# Tuning an antibody Fv against an AP2-like integrase domain

The target was an AP2-like integrase N-terminal domain-containing protein from Streptosporangiaceae.

Target sequence: MNLSYDVKLWEIKRNQSSKAPSYVVRWAVGRKERSRSFRTKALAESFLSDLRQAAKRGEAFDIDTGLPVSIAQSKKT

Starting Fv, with heavy (HC) and light (LC) chains each numbered sequentially: VH: EVQLVESGGGLVQPGGSLRLSCAASGFTISDNDISWVRQAPGKGLEWVSLITRFGNTYYADSVKGRFIISRDNSKNTLYLQMNSLRAEDTAVYYCARDNDHLAMDVWGQGTTVTVSS VL: DIQLTQSPSFLSASVGDRVTITCRASQGIGYLLAWYQQKPGKAPKLLIYGASNLQSGVPSRFSGSGSGTEFKLTISSLQPEDFATYYCQQVLRVIGNTFGQGTRLEIK

Predicted complex (target, then binder):
């Protein structure tokens, strides 16, 4: 298991597509970049807020999932 | 050979300032997460501060607002600027590098800070 | 904040004994625990990371176990060089990154 406290978060980017807009959260843990798309700005903001709060409290992130360990381990179903 | 060497400890009066250095060899300091850990005489280990590869910094509540962790990548050296020092800051100060499981696998020998009237 | 409590705080044992030191966390930390050995006047030395992984160069008589809130360090046959103070550390959160209070292991 590869872990890091080293987290970088970017502003949400709105992608306008031919069918529907999406809202992309981009972040990095250590040297590994991640992205996740959401149908609404509210969903993207909620997800980014969770990552930001975990990073602010110095929580360990799993480099392989890109998620805080507490969120990654609790989401096992 | 991977090594960390602390320096800059000494005797200082309460309210004074001191800057500790941690020189790294055998690895690049900016590629690693590195902490300061202290140990008061006869007491246990206390984590103090961390700087990550991206330069994010974290502090223990007991030192937040008084201590500043930084690094100079051209000198491969970590620093701890300690301001508004108190008697309870008296300790041996170590720098330590995290492994990929966030355990501290490389430690320096420590440098002693004494805060006394 | 996450608090770590080691038991016992002090242990007297003989060469050849099997020794177990316990670290209990105030909340679940998964496997995110490390163990260190420290001798007087020396820096700590990493023994175990991730609750049960033996650090390179550490003798196989040292082992770690546990998850969640209760963790153990075991020395299967105590050697003269093992008399030291032992610390656990949780690494789930660096803020409040708390070492246990230590267990001093002395010769009987």
């Amino acid at each position: 298991m590869n872990l890091s406290y080293d987290v970088k978060l970017w502003e949400i980017k709105r992608n306008q597509s031919s069918k529907a807009p999406s809202y992309v959260v981009r972040w990095a843990v250590g040297r590994k970049e991640r992205s996740r798309s959401f149908r609404t700005k509210a969903l993207a903001e909620s997800f980014l807020s969770d990552l930001r709060q975990a990073a602010k409290r110095g929580e360990a992130f799993d480099i392989d999932t890109g998620l805080p360990v507490s969120i990654a381990q609790s989401k096992k179903t | 050979e991977v090594q960390l060497v602390e320096s800059g400890g000494g005797l200082v009066q309460p309210g004074g300032s001191l800057r500790l250095s941690c020189a790294a060899s055998g690895f690049t300091i900016s590629d690693n997460d590195i902490s300061w850990v202290r140990q008061a005489p006869g007491k246990g280990l206390e984590w103090v501060s961390l700087i990550t590869r991206f330069g994010n910094t974290y502090y223990a509540d007991s030192v937040k607002g008084r201590f500043i962790i930084s690094r100079d990548n051209s000198k491969n050296t970590l620093y701890l600027q300690m301001n508004s020092l108190r008697a309870e800051d008296t300790a041996v100060y170590y720098c330590a590098r995290d492994n990929d499981h966030l355990a501290m696998d490389v430690w320096g020998q420590g440098t002693t800070v004494t805060v006394s009237s | 904040d996450i608090q770590l409590t080691q038991s016992p705080s002090f242990l007297s044992a003989s060469v050849g004994d099997r020794v177990t030191i316990t670290c209990r966390a105030s909340q679940g930390i998964g496997y995110l625990l490390a163990w260190y050995q420290q001798k007087p006047g020396k820096a700590p030395k990493l023994l175990i990371y991730g609750a049960s992984n033996l650090q390179s160069g550490v003798p196989s008589r040292f082992s770690g176990s546990g998850s969640g809130t209760e963790f153990k360090l075991t020395i299967s046959s105590l050697q003269p060089e093992d008399f030291a103070t032992y610390y656990c550390q949780q690494v789930l959160r660096v803020i409040g990154n708390t070492f246990g209070q230590g267990t001093r292991l002395e010769i009987k």

All structures and binding effects here were predicted from computer models, not measured.

## The rim of the interface

The first mutant was HC D31Q + LC L32Y + LC R93L. HC D31 had formed a salt bridge with target R31, LC L32 had touched target V69, and LC R93 had rested on target E59, near the like-charged R57. It came out behind the starting design in the prediction. The tyrosine added contact with target L3 and the leucine kept E59, but the glutamine found no stable partner. Losing the salt bridge may have hurt, though no mutation was isolated.

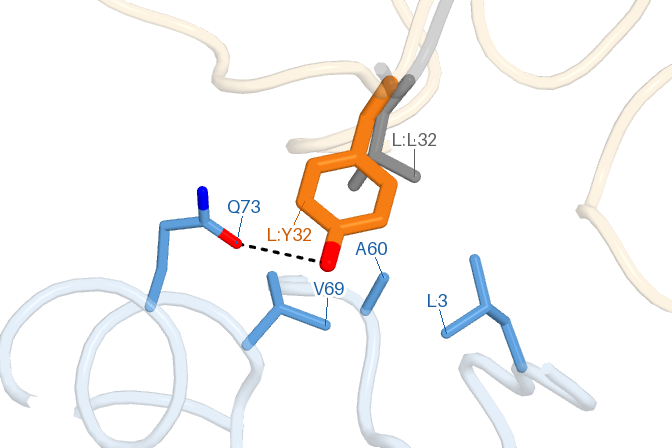
LC L32Y near target L3, A60, V69 and Q73, with the old side chain gray, the new one orange and target residues blue. Each close-up shows one of several predicted models, with close polar atoms joined by dashes; the description keeps to bonds found in a majority of the models.

## The HC CDR2 and CDR3 loops

HC Y58E replaced a tyrosine that lay against target G58 and hydrogen-bonded to the backbone of A55. The predicted loss was large. The mutant could not be placed on the target with confidence, so any explanation is tentative, but a negative charge may be unwelcome near the target's acidic D6 and E59.

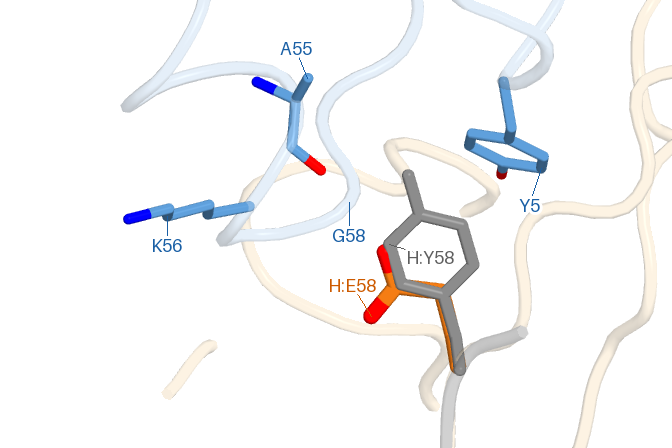
HC Y58E laid onto the earlier pose, with target Y5, A55, K56 and G58.

HC F54R changed a ring that touched target D6, K8, A28 and G30, while its backbone hydrogen-bonded to D6. This mutant came out ahead in the prediction and became the best design so far. The arginine kept the D6 and K8 contacts and added a hydrogen bond to the target G30 backbone. HC D33 also exchanged an unfavorable approach to target D6 for a hydrogen bond with S4. Better polar pairing probably helped.

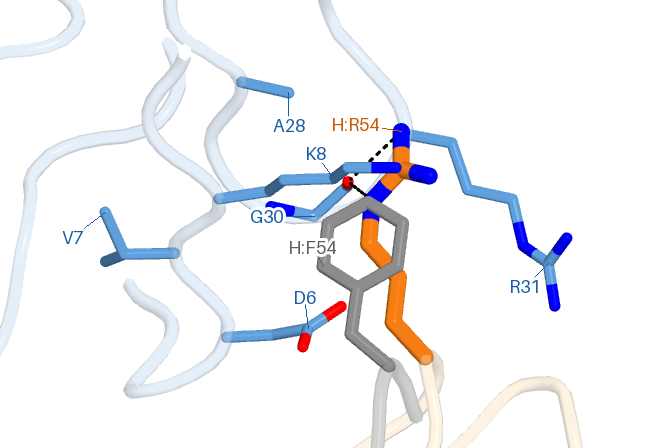
HC F54R among target D6, V7, K8, A28, G30 and R31.

Next, HC L102G removed a CDR3 side chain nestled among target L3, S4, Y5 and A60. The result was a predicted loss. Glycine only grazed target L3, probably leaving a gap where leucine had buried hydrophobic surface.

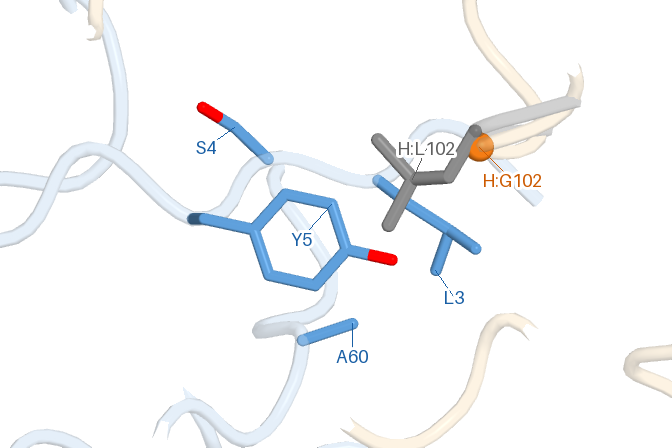
HC L102G beside target L3, S4, Y5 and A60.

HC D31E + HC T52S + HC L102G combined that truncation with changes to the aspartate paired with target R31 and the threonine that touched target Y5 and hydrogen-bonded to D6. It fell far behind in the prediction. Glutamate did not keep the salt bridge, serine held D6 but lost Y5, and glycine again made little contact. The drop exceeded that of HC L102G alone, suggesting that at least one of the conservative swaps added to the cost.

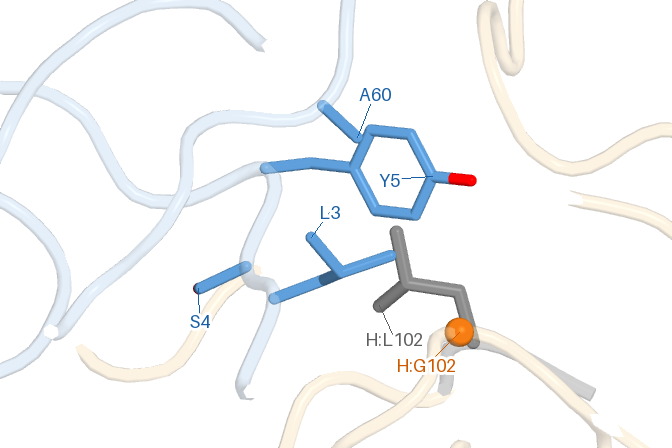
HC L102G in the triple mutant, with target L3, S4, Y5 and A60.

## LC CDR1 and the surface around target Y5

LC G30Y put a large side chain at a CDR1 position with no lasting target contact. It brought a predicted gain and was carried forward. The tyrosine reached V69, S70 and Q73 on a target helix. Covering that surface apparently outweighed the loss of several HC hydrogen bonds and a new approach of HC R53 to the like-charged target R31.

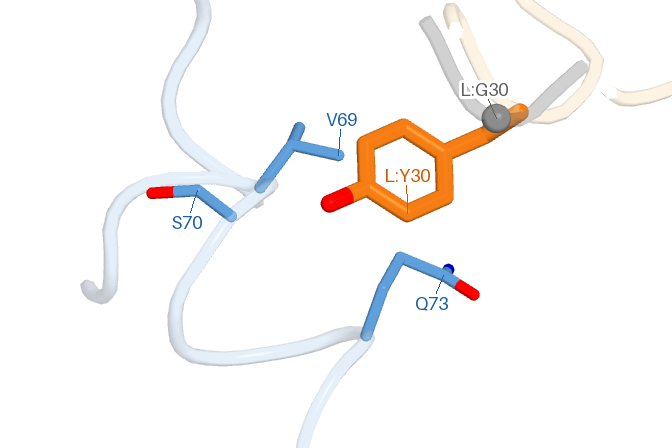
LC G30Y with target V69, S70 and Q73.

HC L50F + LC Y30N + LC V94S altered that tyrosine and two neighbors of target Y5. LC V94, in CDR3, had also pressed against target G58 and shared a backbone hydrogen bond with it. A large predicted loss followed. Phenylalanine still met Y5, but asparagine reached only V69, and serine kept the backbone bond without packing against G58. Reduced LC coverage was a plausible cause, although the bulkier HC residue could have contributed.

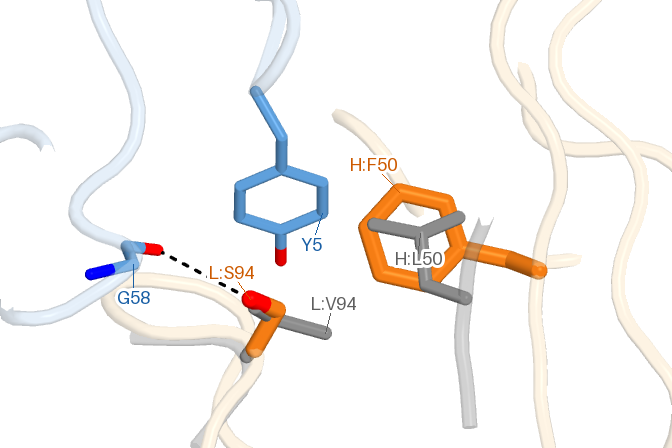
LC V94S and HC L50F around target Y5 and G58.

HC Y58F removed the hydroxyl from a tyrosine that now hydrogen-bonded to the target Y5 and A55 backbones and touched G58. The prediction was essentially unchanged, so the tyrosine stayed. The ring remained on G58 without those bonds, which suggests they added little overall.

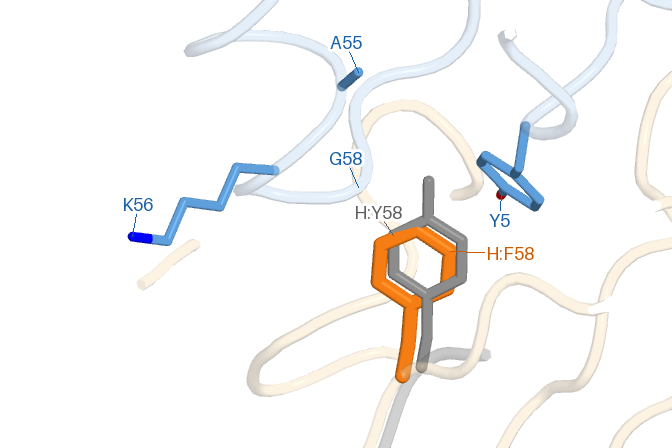
HC Y58F with target Y5, A55, K56 and G58.

LC V94Y enlarged the valine lying against target Y5 and G58. It came out level with the best design so far and was not kept. Tyrosine retained both contacts and the backbone bond, so the site seemed to accept extra bulk without rewarding it.

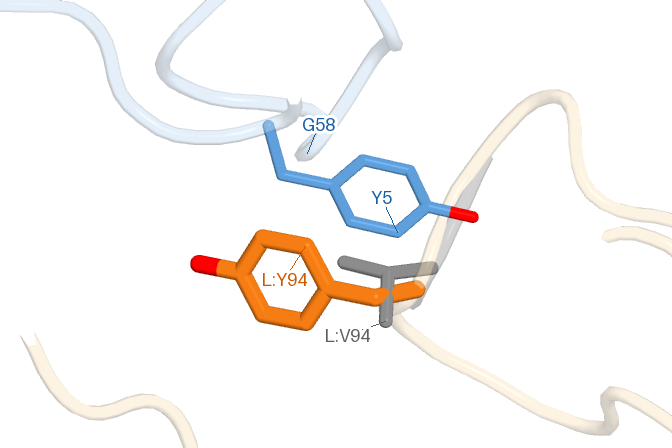
LC V94Y next to target Y5 and G58.

LC Y31V shortened a CDR1 residue that touched target M1. The prediction hardly moved, and the mutation was dropped. Valine made no consistent contact, implying that this touch at the target's N-terminus was dispensable.

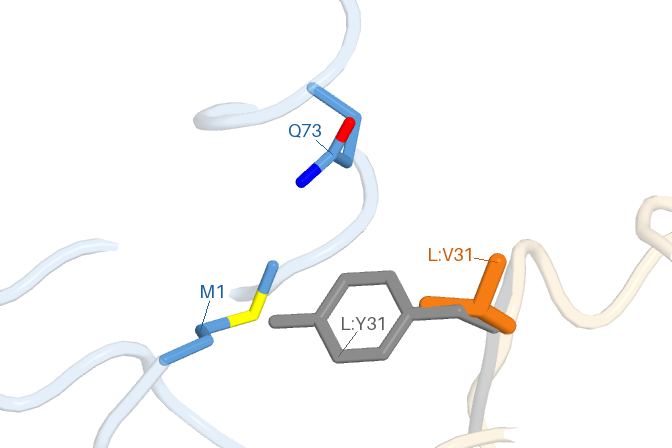
LC Y31V near target M1 and Q73.

HC L50I shifted the branch point of the leucine beside target Y5. There was neither a clear predicted gain nor a loss, and leucine stayed. Isoleucine met the same ring, so either aliphatic shape appeared adequate.

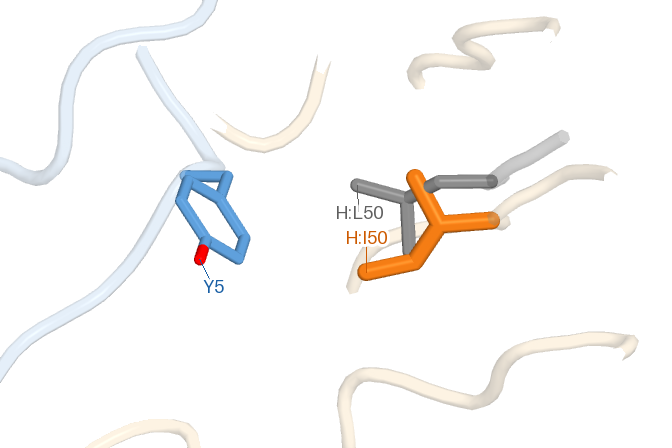
HC L50I beside target Y5.

## HC CDR2 and LC CDR3

HC R54L + HC Y58F + LC V94Y revisited three positions. By then HC R54 formed a salt bridge with target D6, touched K8 and hydrogen-bonded to the G30 backbone. HC Y58 bonded to the target Y5 and A55 backbones, and LC V94 lay against target Y5 and G58. The combination came out ahead in the prediction, and all three mutations were kept.

The leucine settled against target G30 and R31, the phenylalanine moved onto Y5 and D6, and the new tyrosine preserved the valine's contacts. HC R53 now packed against target R31 without the earlier charge conflict. Since the other two mutations had been neutral individually, HC R54L may have driven the rearrangement, but it was never tested alone and the three may have cooperated.

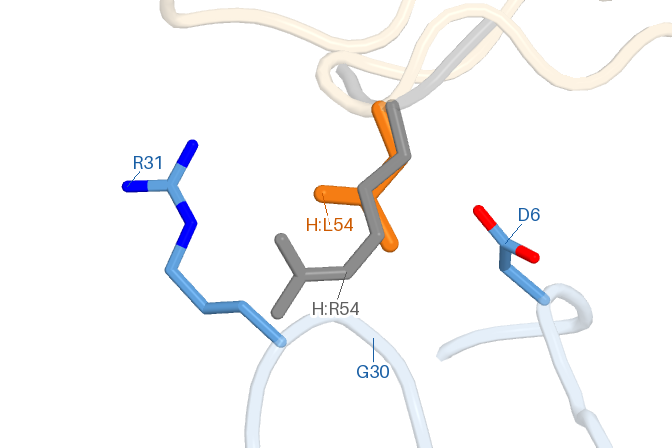
HC R54L with target D6, G30 and R31, the old binder laid onto the new pose.

In LC L32D + LC L92I + LC R93K, the first leucine had touched target L3 and V69. The second had touched target E59 and V69 and shared a backbone hydrogen bond with A60, while the arginine had run along target R57, G58 and E59. The mutant landed far behind in the prediction. No reliable binding arrangement emerged, so contacts could not explain it. Placing aspartate against a hydrophobic patch was one suspect among the three changes.

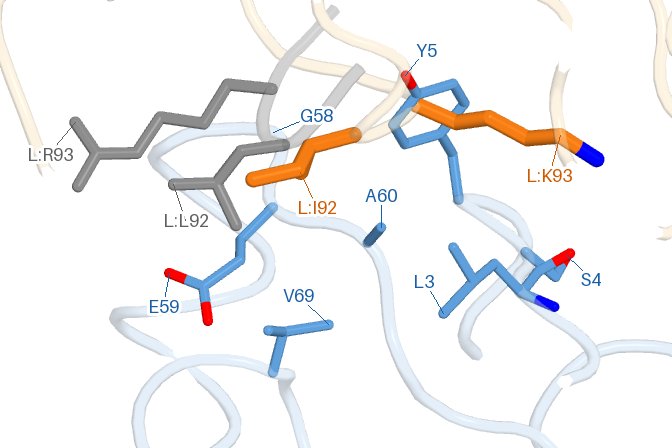
LC R93K and LC L92I laid onto the earlier pose, with target L3, Y5, E59, A60, V69 and nearby residues.

LC Y94S shrank the residue covering target Y5 and G58, giving a predicted loss. Serine kept Y5 and the backbone bond, and even added a hydrogen bond to the G58 backbone, but no longer packed against G58. Valine and tyrosine had both done so, which suggests that nonpolar bulk mattered more than another polar contact.

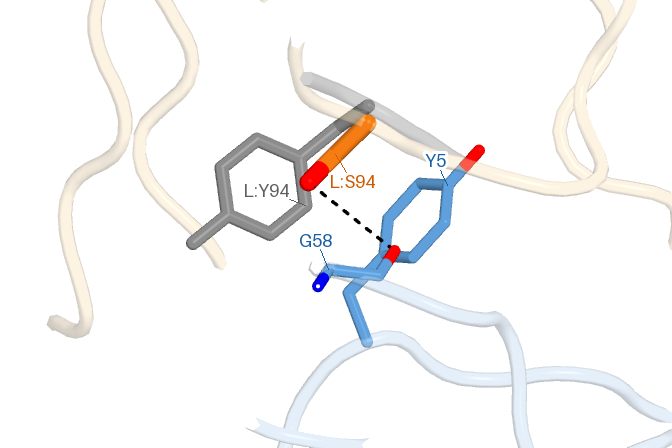
LC Y94S with target Y5 and G58.

HC F58R replaced the ring resting on target Y5 and D6. It was about even in the prediction, so phenylalanine remained. Arginine hydrogen-bonded to the target Y5 backbone, perhaps offsetting the lost packing. Its tolerance suggested that glutamate's earlier problem lay in negative charge or shorter reach, since a ring was not required.

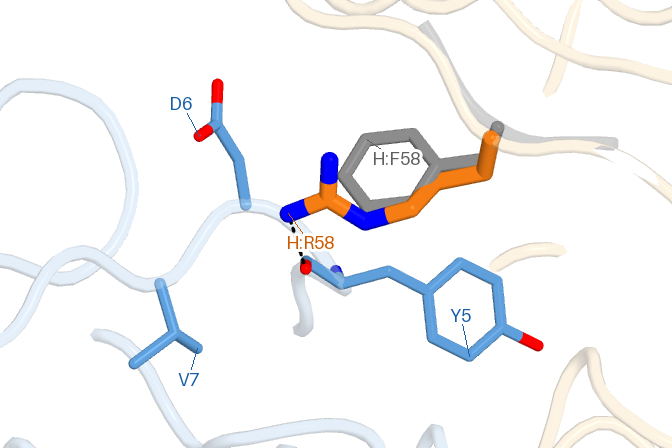
HC F58R near target Y5, D6 and V7.

## The whole interface

The best design overall carried HC F54L + HC Y58F + LC G30Y + LC V94Y relative to the start. It came out far ahead of the starting Fv in the prediction, with a confidently modelled interface.

Final sequence: VH: EVQLVESGGGLVQPGGSLRLSCAASGFTISDNDISWVRQAPGKGLEWVSLITRLGNTFYADSVKGRFIISRDNSKNTLYLQMNSLRAEDTAVYYCARDNDHLAMDVWGQGTTVTVSS VL: DIQLTQSPSFLSASVGDRVTITCRASQGIYYLLAWYQQKPGKAPKLLIYGASNLQSGVPSRFSGSGSGTEFKLTISSLQPEDFATYYCQQVLRYIGNTFGQGTRLEIK

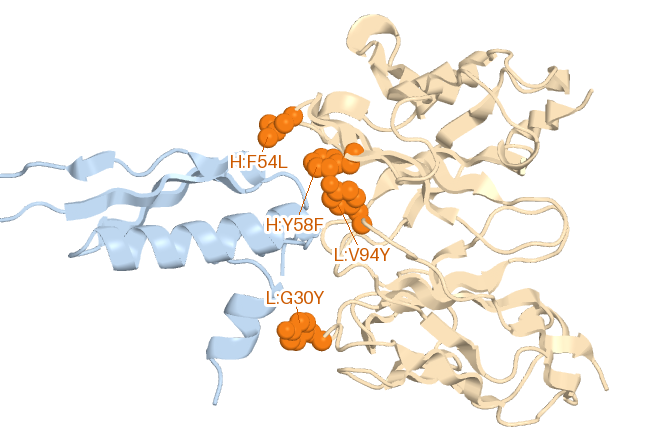
The final complex, with the target pale blue, the binder pale orange and side chains that differ from the start as orange spheres.

The predictions favored nonpolar packing around target L3 and Y5, supplied by leucine at HC 102, leucine or isoleucine at HC 50, and valine or tyrosine at LC 94. They also favored tyrosine at LC 30, spanning target V69, S70 and Q73. HC T52 and N56 provided hydrogen bonds to target D6, while HC D100 and LC V91, L92 and Y94 held the target through their backbones.

At HC 54, arginine was preferred to phenylalanine, and leucine did better still when accompanied by HC F58 and LC Y94. HC 58 accepted tyrosine, phenylalanine or arginine, and LC 31 did not need its ring.

The clearest things to avoid, by these predictions, were glutamate at HC 58, glycine at HC 102 and serine at LC 94. Aspartate at LC 32 and asparagine at LC 30 also deserve caution, though each appeared only in a combined mutant.